# An antibody Fv against an ApeI dehydratase-like protein

The surface covered by the antibody combined strands and loops near the target's N-terminus with one face of a helix, mixing acidic, basic and nonpolar side chains. It belonged to an ApeI dehydratase-like domain-containing protein from a Gammaproteobacteria bacterium.

Target sequence: MLEFDSVDWSDQPPQLVARCRLRADLASFRGHFPSRPLLPAVSQLLIVQDLAARRWGPIVAASRFKFIAPLVPGDTLTVRITPRAASRLDVEIIKQENVATKGTLTVAEP

Starting Fv: VH: EVQLQQSGAELVKPGASVKLSCTASGFPVSSHKIHWVKQRPEKGLEWIGRISAFYDSIKYDPKFQDKATITADTSSNTAYLQLSSLTSEDTAVYYCAGATPDGLEYWGQGTTLTVSS VL: DIQMTQSPASLSASVGETVTITCRASGNIYNELAWYQQKQGKSPQLLVYNANNLADGVPSRFSGSGSGTQYSLKINSLQPEDFGSYYCQHTSNYPTTFGGGTKLEIK

The two are predicted to dock like this:
Amino acid sequence: MLEFDSVDWSDQPPQLVARCRLRADLASFRGHFPSRPLLPAVSQLLIVQDLAARRWGPIVAASRFKFIAPLVPGDTLTVRITPRAASRLDVEIIKQENVATKGTLTVAEP
Amino acid sequence: EVQLQQSGAELVKPGASVKLSCTASGFPVSSHKIHWVKQRPEKGLEWIGRISAFYDSIKYDPKFQDKATITADTSSNTAYLQLSSLTSEDTAVYYCAGATPDGLEYWGQGTTLTVSS
Amino acid sequence: DIQMTQSPASLSASVGETVTITCRASGNIYNELAWYQQKQGKSPQLLVYNANNLADGVPSRFSGSGSGTQYSLKINSLQPEDFGSYYCQHTSNYPTTFGGGTKLEIK
């Protein structure tokens, strides 16, 4: 699984900010368009779900995910996870300075 | 301000063990992978290994795998490098460094270890 | 494991000269290469990342280039503060090894 190079808490706005470089040898690129590798949607969901769960505990739902631009080897990613009311987390995956993926995660209630 | 503060110089005898510390300030030690780098007198830099306290994940250069043990304690915000069965080859400055996607961006000041009989 | 061969091991130059330091990797590292500067008695500092991007605050007289297995750091118009040691490091896979270093001395 992809491990982020840095994971920080930002205060403006309050959010978790994680950054990594997508390495060419990442196993998730195998089997997805060998001549044009990309990070599959299911891998993106697993990565952001794992990241969020380490901060907020178990994730019980993912909803309204849009996969706007492909994520490819060599990209530097910024993931922003912003807590909202009602145990909702807003998620963005940013490639360079553009949103490539966005959606919502729901945290299990205590 | 982001800072890595390393423990003070050590003078130890061959065969002993030592534990070097690297305390983060301005960020949680889990926010960055913490790398350890060895530099012997008049020698270059050698990568020892790194820890991610966030992922509970450790990697070593194989040449150090039986020499070094890397740990972290999030409650004290400190990463550690333990060196065992010390010999004169372990005399060096040891650096800790915090990683970003760009590389080793935050460096401690270094800890000098001298192994002498 | 990838081995980095850095050359030259030492280099003497005068203020104002242009110098080039090279690193060769034993396998393709896909531009995942950093350059560090270490001044006497100080910790290393990141200069270049991803082969050709300058770290924040690094003067434009520094430049990185290369691809595949061959990489270079060029310093134009050397200044007194540029003398010291330089290291490359690949970051393509673990272990992330350093080159042997280049000591840049005043002529």

All structures and binding outcomes were computed, and none was measured in a laboratory. Residues were numbered sequentially along each chain, without an antibody numbering scheme. Each mutant was made from and compared with the incumbent, the best design so far, and its changes were carried forward only where stated.

## Heavy-chain R50Q + F54L

In this mutant, predicted recognition of the target was poorer than in the starting design. Heavy-chain R50 had formed a salt bridge with target E3, whereas glutamine found no stable partner. Leucine at position 54 still lay against target V7 and R54 but no longer reached L51. Either loss could have been responsible.

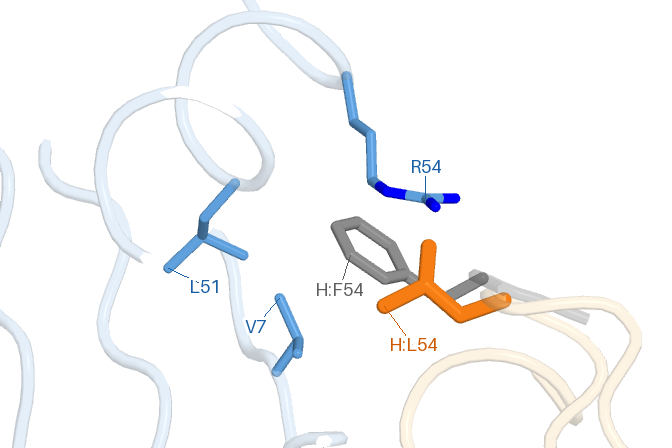
Heavy-chain F54L beside target V7, L51 and R54, with the old side chain gray, the new one orange and target residues blue. In every panel, a dashed line is a polar contact in that particular model; the discussion ignores those that don't recur across predictions.

## Heavy-chain Y55W + light-chain E32D

The prediction classed this pair as affinity-lowering. Tryptophan kept the tyrosine's contacts with target E3, F4 and R54 and added L51, while aspartate gained a salt bridge to target R21. Heavy-chain S31 lost a hydrogen bond to the target V7 backbone, but the contacts offered no clear explanation overall.

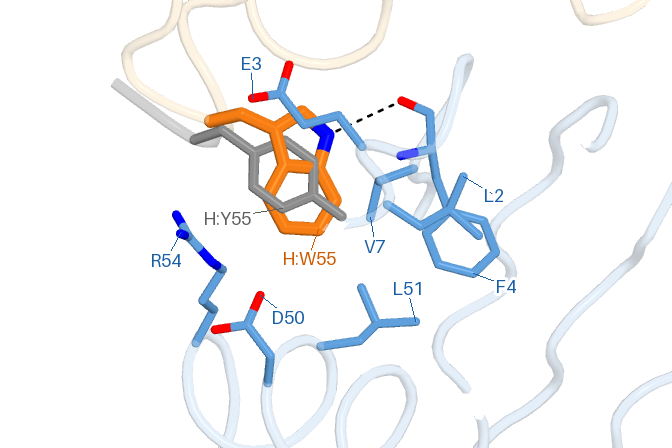
Heavy-chain Y55W among target E3, F4, L51 and R54.

## Light-chain N50G

With N50G applied, binding was expected to persist essentially unchanged. Asparagine had rested against target R21 and hydrogen-bonded to it, whereas glycine only grazed it. Those interactions were perhaps dispensable, or offset by closer contact between heavy-chain K33 and target D5.

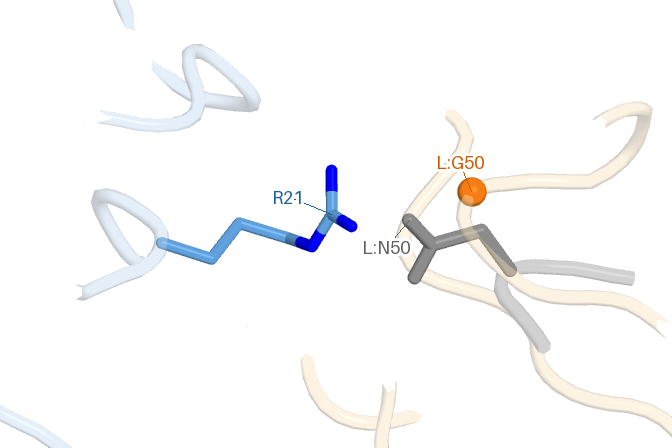
Light-chain N50G beside target R21.

## Heavy-chain S31T + light-chain N93Y

Together these changes weakened predicted binding. Threonine kept the hydrogen bonds to target V7 and added packing, and tyrosine spread over target A24 and D25. Heavy-chain P101, however, lost its packing against target D5, so the added bulk may have disturbed the fit elsewhere.

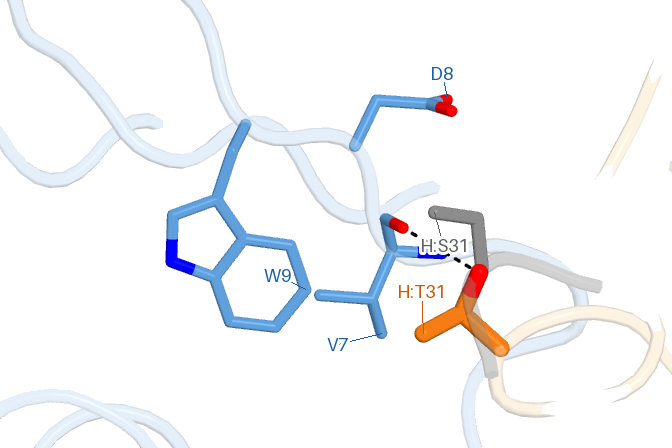
Heavy-chain S31T beside target V7, D8 and W9.

## Heavy-chain Y55R

In the Y55R mutant, modelled recognition was far poorer than in the incumbent. Tyrosine had nestled against target E3, F4 and R54 and hydrogen-bonded to the F4 backbone. The mutant could not be placed reliably, plausibly because it traded that ring for a positive charge near target R54.

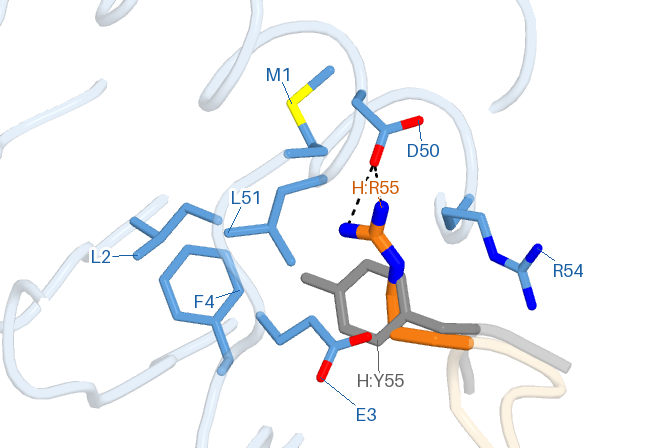
Heavy-chain Y55R among target E3, F4, D50 and R54.

## Light-chain T91E

T91E was predicted to be affinity-enhancing. Threonine had scarcely reached target R23, whereas glutamate formed a salt bridge with it and also bonded to it through its own backbone. Pairing this charge apparently outweighed the loss of the hydrogen bond between light-chain N50 and target R21. The mutant became the incumbent.

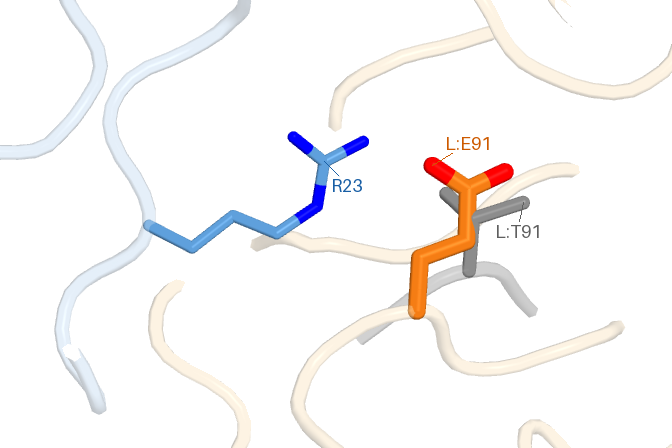
Light-chain T91E beside target R23.

## Light-chain E91T + S92Y

When both changes were applied, the hold on the target was expected to weaken. Reverting to threonine removed the salt bridge to target R23, which now lay near the like charge of heavy-chain K33. Tyrosine made a backbone hydrogen bond to target R23 and covered A24 and D25, but this seemed a poor substitute for charge pairing.

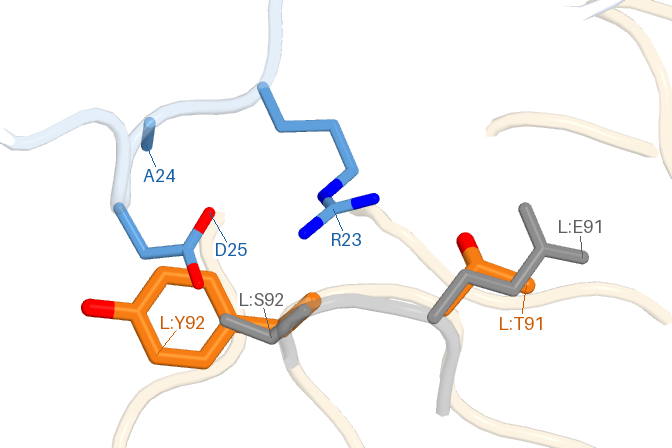
Light-chain E91T + S92Y beside target R23, A24 and D25.

## Heavy-chain P101K

This change greatly weakened predicted binding. Proline, in CDR-H3, had sat against target D5, R19, C20 and T76, with its backbone hydrogen-bonded to R21. Lysine yielded no dependable model of the complex. A long cation probably suited neither the space nor the neighbouring arginines.

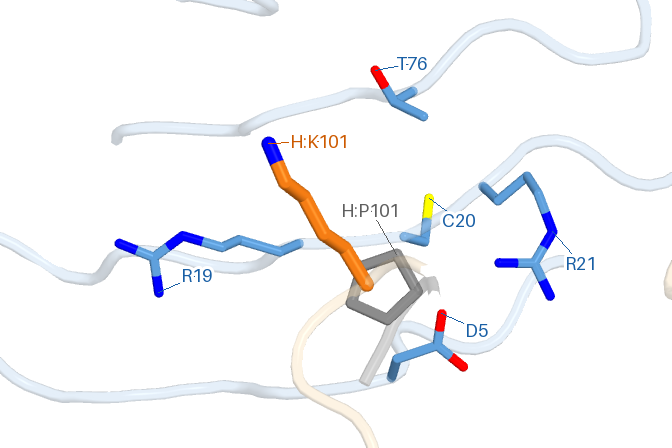
Heavy-chain P101K among target D5, R19, C20, R21 and T76.

## Heavy-chain H32R + F54Y

In this mutant, computed recognition improved over the incumbent. Arginine kept the histidine's contact with target S6 and added a salt bridge to D8. Tyrosine preserved the ring's packing against target V7, L51 and R54, while its hydroxyl bonded to the L51 backbone. Heavy-chain S31 lost a hydrogen bond to target V7. Both changes were carried forward, though neither could be credited alone.

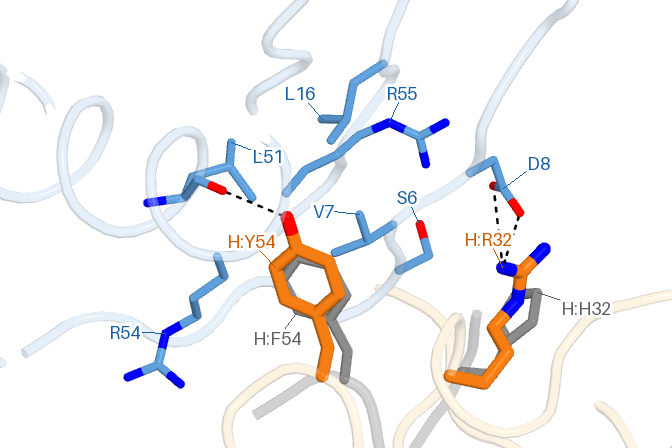
Heavy-chain H32R + F54Y with target S6, V7, D8, L51 and R54.

## Heavy-chain S57G + light-chain N93Q

With these changes, binding was expected to weaken sharply. Glycine gave up the serine's hydrogen bond to target E3, glutamine settled against target D25, and light-chain E32 lost its packing with target R23. The missing hydroxyl and a more flexible loop were plausible causes, although the changes were not separated.

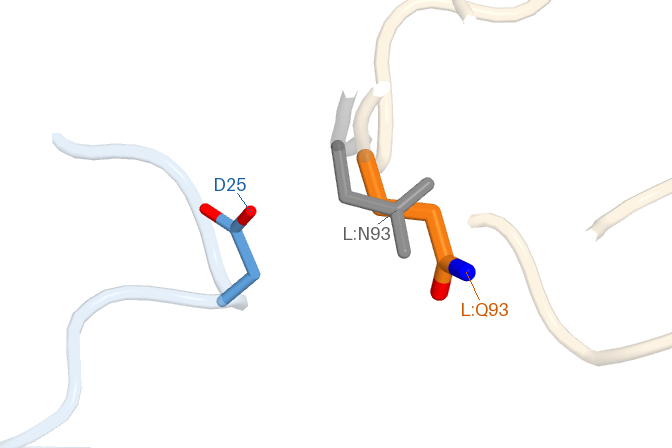
Light-chain N93Q beside target D25.

## Heavy-chain S52A + P101V

The pair strengthened predicted binding, and the mutant became the incumbent. Alanine, like serine, only brushed target E3, and valine reproduced the proline's contacts with target D5, R19, C20, R21 and T76. The contacts therefore left the gain unexplained.

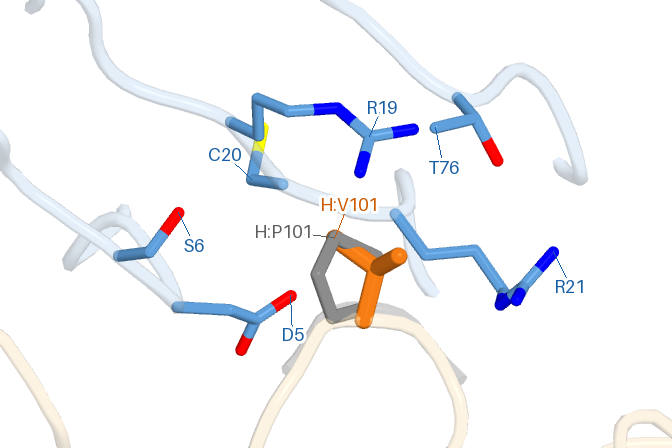
Heavy-chain P101V among target D5, R19, C20, R21 and T76.

## Heavy-chain S31A + Y54R

Here predicted recognition was far poorer than in the incumbent. Alanine preserved the main-chain hydrogen bond with target V7. Arginine lost both packing and hydrogen bonding to target L51 and brought its charge close to target R54. Repulsion and the loss of the ring seemed the likelier source of the damage.

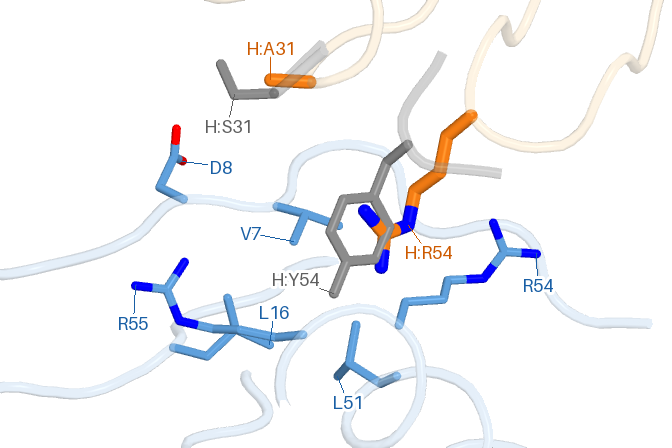
Heavy-chain S31A + Y54R with target V7, L51, R54 and R55.

## Heavy-chain V101I + light-chain S92K

This mutant was computed to be roughly affinity-preserving. Isoleucine lay against target C20, R21 and T76, giving up D5, R19 and the backbone hydrogen bond to R21. Lysine made fuller contact with target D25 than serine had. The effects may have been small or may have cancelled, and the incumbent stayed.

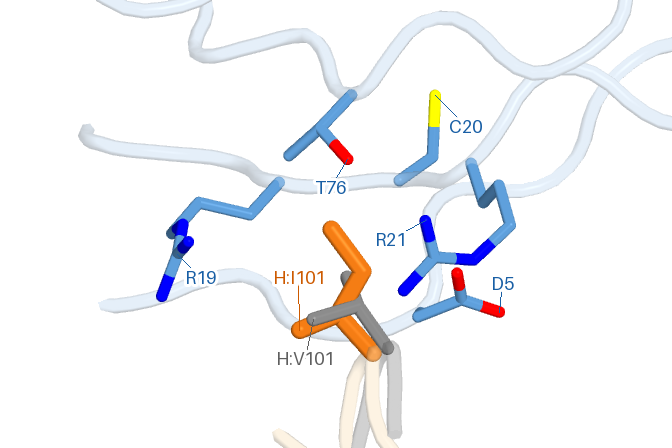
Heavy-chain V101I among target D5, R19, C20, R21 and T76.

## Heavy-chain S57Y

When S57Y was applied, binding was expected to weaken greatly. Serine had hydrogen-bonded to target E3, and with tyrosine no reliable arrangement emerged. Although tyrosine also carried a hydroxyl, its ring was probably too large to deliver that group to the same spot.

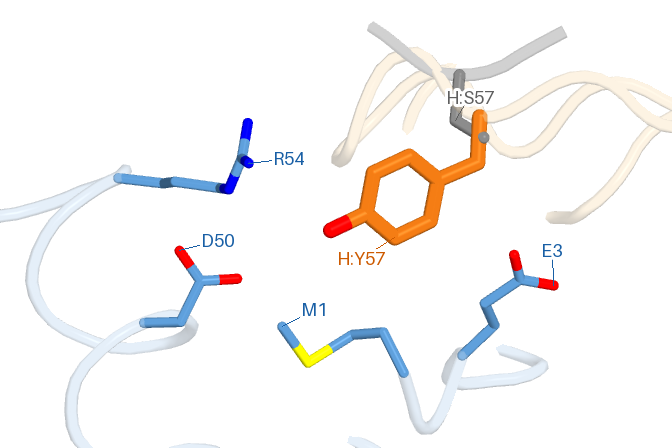
Heavy-chain S57Y near target M1, E3, D50 and R54.

## Light-chain N50W

This change left predicted binding about as it was. Tryptophan stayed against target R21 and extended to G74, while heavy-chain V101 lost its backbone hydrogen bond to target R21. Taken with the glycine result, this suggested that size mattered little at light-chain position 50.

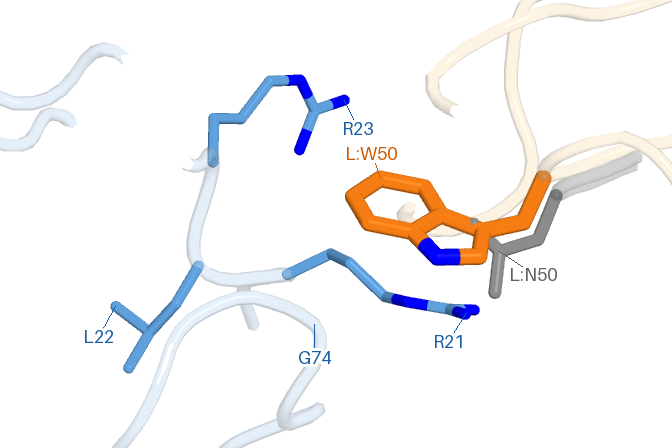
Light-chain N50W beside target R21, L22, R23 and G74.

## Heavy-chain R50E

In the R50E mutant, modelled recognition fell far below that of the incumbent. The salt bridge to target E3 gave way to neighbouring negative charges. Heavy-chain V101 also lost contact with target D5, as did light-chain E32 with target R23 and A24, suggesting that repulsion unsettled the wider interface.

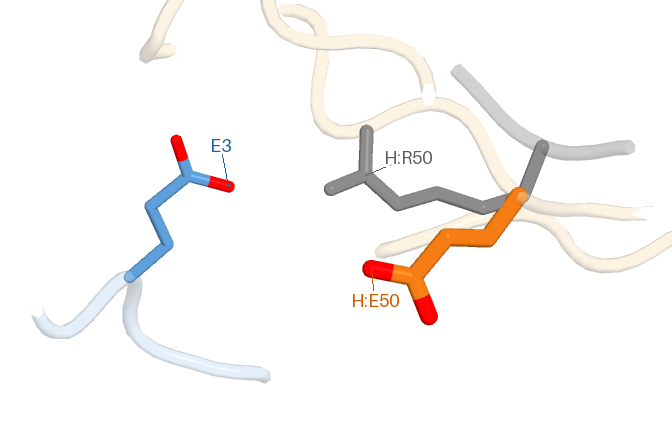
Heavy-chain R50E beside target E3.

## Light-chain N50D + E91F

The prediction marked this pair as affinity-lowering. Aspartate gained a salt bridge to target R21, but heavy-chain V101 lost its backbone hydrogen bond to that residue. Phenylalanine kept the backbone bond to target R23, which was all that light-chain E91 showed in this incumbent. Removing negative charge near R23 may still have been costly, though the contacts did not settle the cause.

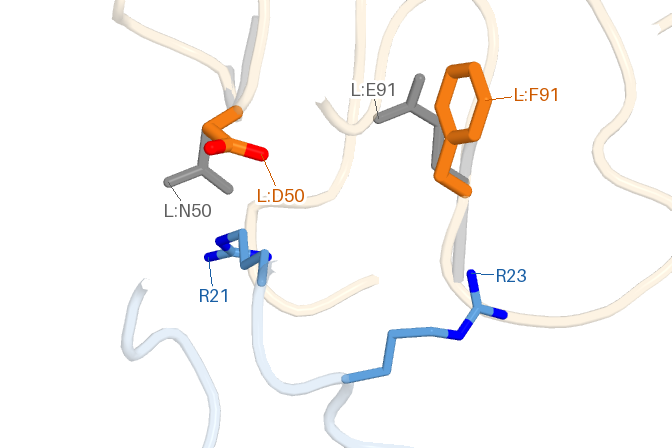
Light-chain N50D + E91F beside target R21 and R23.

## Heavy-chain Y54N + T100S

These changes greatly weakened computed binding. Asparagine made a backbone hydrogen bond to target R54 but lost the ring's packing against V7, L51 and R54, along with the bond to the L51 backbone. Position 100 hardly met target D5 before or after, so the missing ring was the likelier cause.

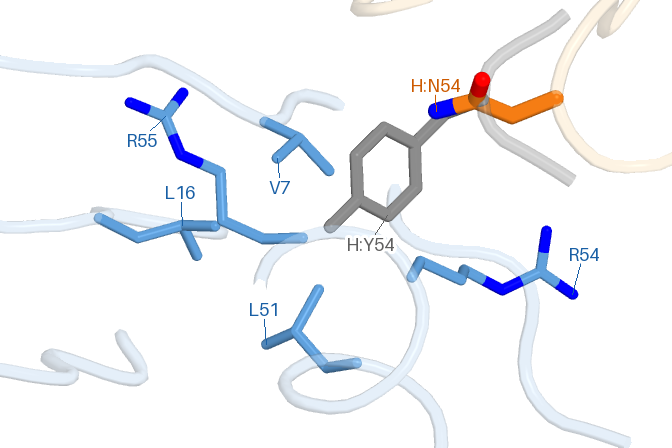
Heavy-chain Y54N among target V7, L16, L51, R54 and R55.

## The final design

The best design carried heavy-chain H32R + S52A + F54Y + P101V and light-chain T91E. Its interface was modelled with confidence, and its predicted binding was far better than at the start.

Final Fv: VH: EVQLQQSGAELVKPGASVKLSCTASGFPVSSRKIHWVKQRPEKGLEWIGRIAAYYDSIKYDPKFQDKATITADTSSNTAYLQLSSLTSEDTAVYYCAGATVDGLEYWGQGTTLTVSS VL: DIQMTQSPASLSASVGETVTITCRASGNIYNELAWYQQKQGKSPQLLVYNANNLADGVPSRFSGSGSGTQYSLKINSLQPEDFGSYYCQHESNYPTTFGGGTKLEIK

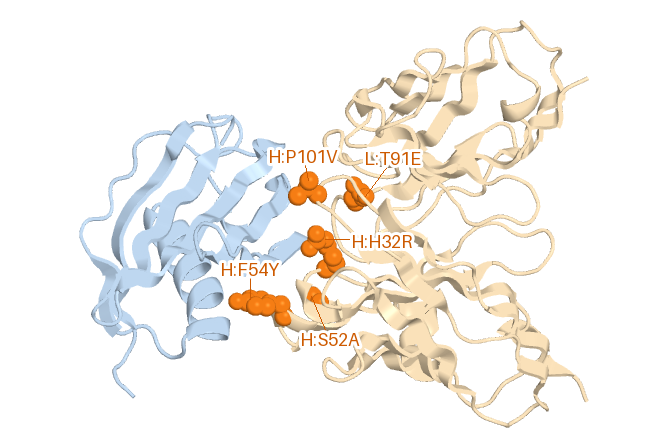
The whole final complex, with the target pale blue, the binder pale orange and side chains that differ from the start as orange spheres.

## What the target wanted from a binder

The predictions favored aromatic rings at heavy-chain positions 54 and 55, preferably tyrosines, which together covered target F4, V7, L51 and R54 while hydrogen-bonding to the target backbone. At heavy-chain position 101 they favored a compact nonpolar residue, with valine faring best in the company of heavy-chain A52.

They also favored complementary charge. Heavy-chain R50, K33 and R32 met target E3, D5 and D8 respectively, and the small hydroxyl-bearing heavy-chain S57 added a bond to E3. An acid at light-chain position 91 suited the neighbourhood of target R23, whereas light-chain position 50 tolerated very different sizes.

The changes to avoid, by these predictions, were positive charges at heavy-chain positions 54, 55 and 101, an acid at heavy-chain 50, loss of the ring at heavy-chain 54, and bulk or probably glycine at heavy-chain 57. Extra contact alone was an unreliable guide to better predicted binding.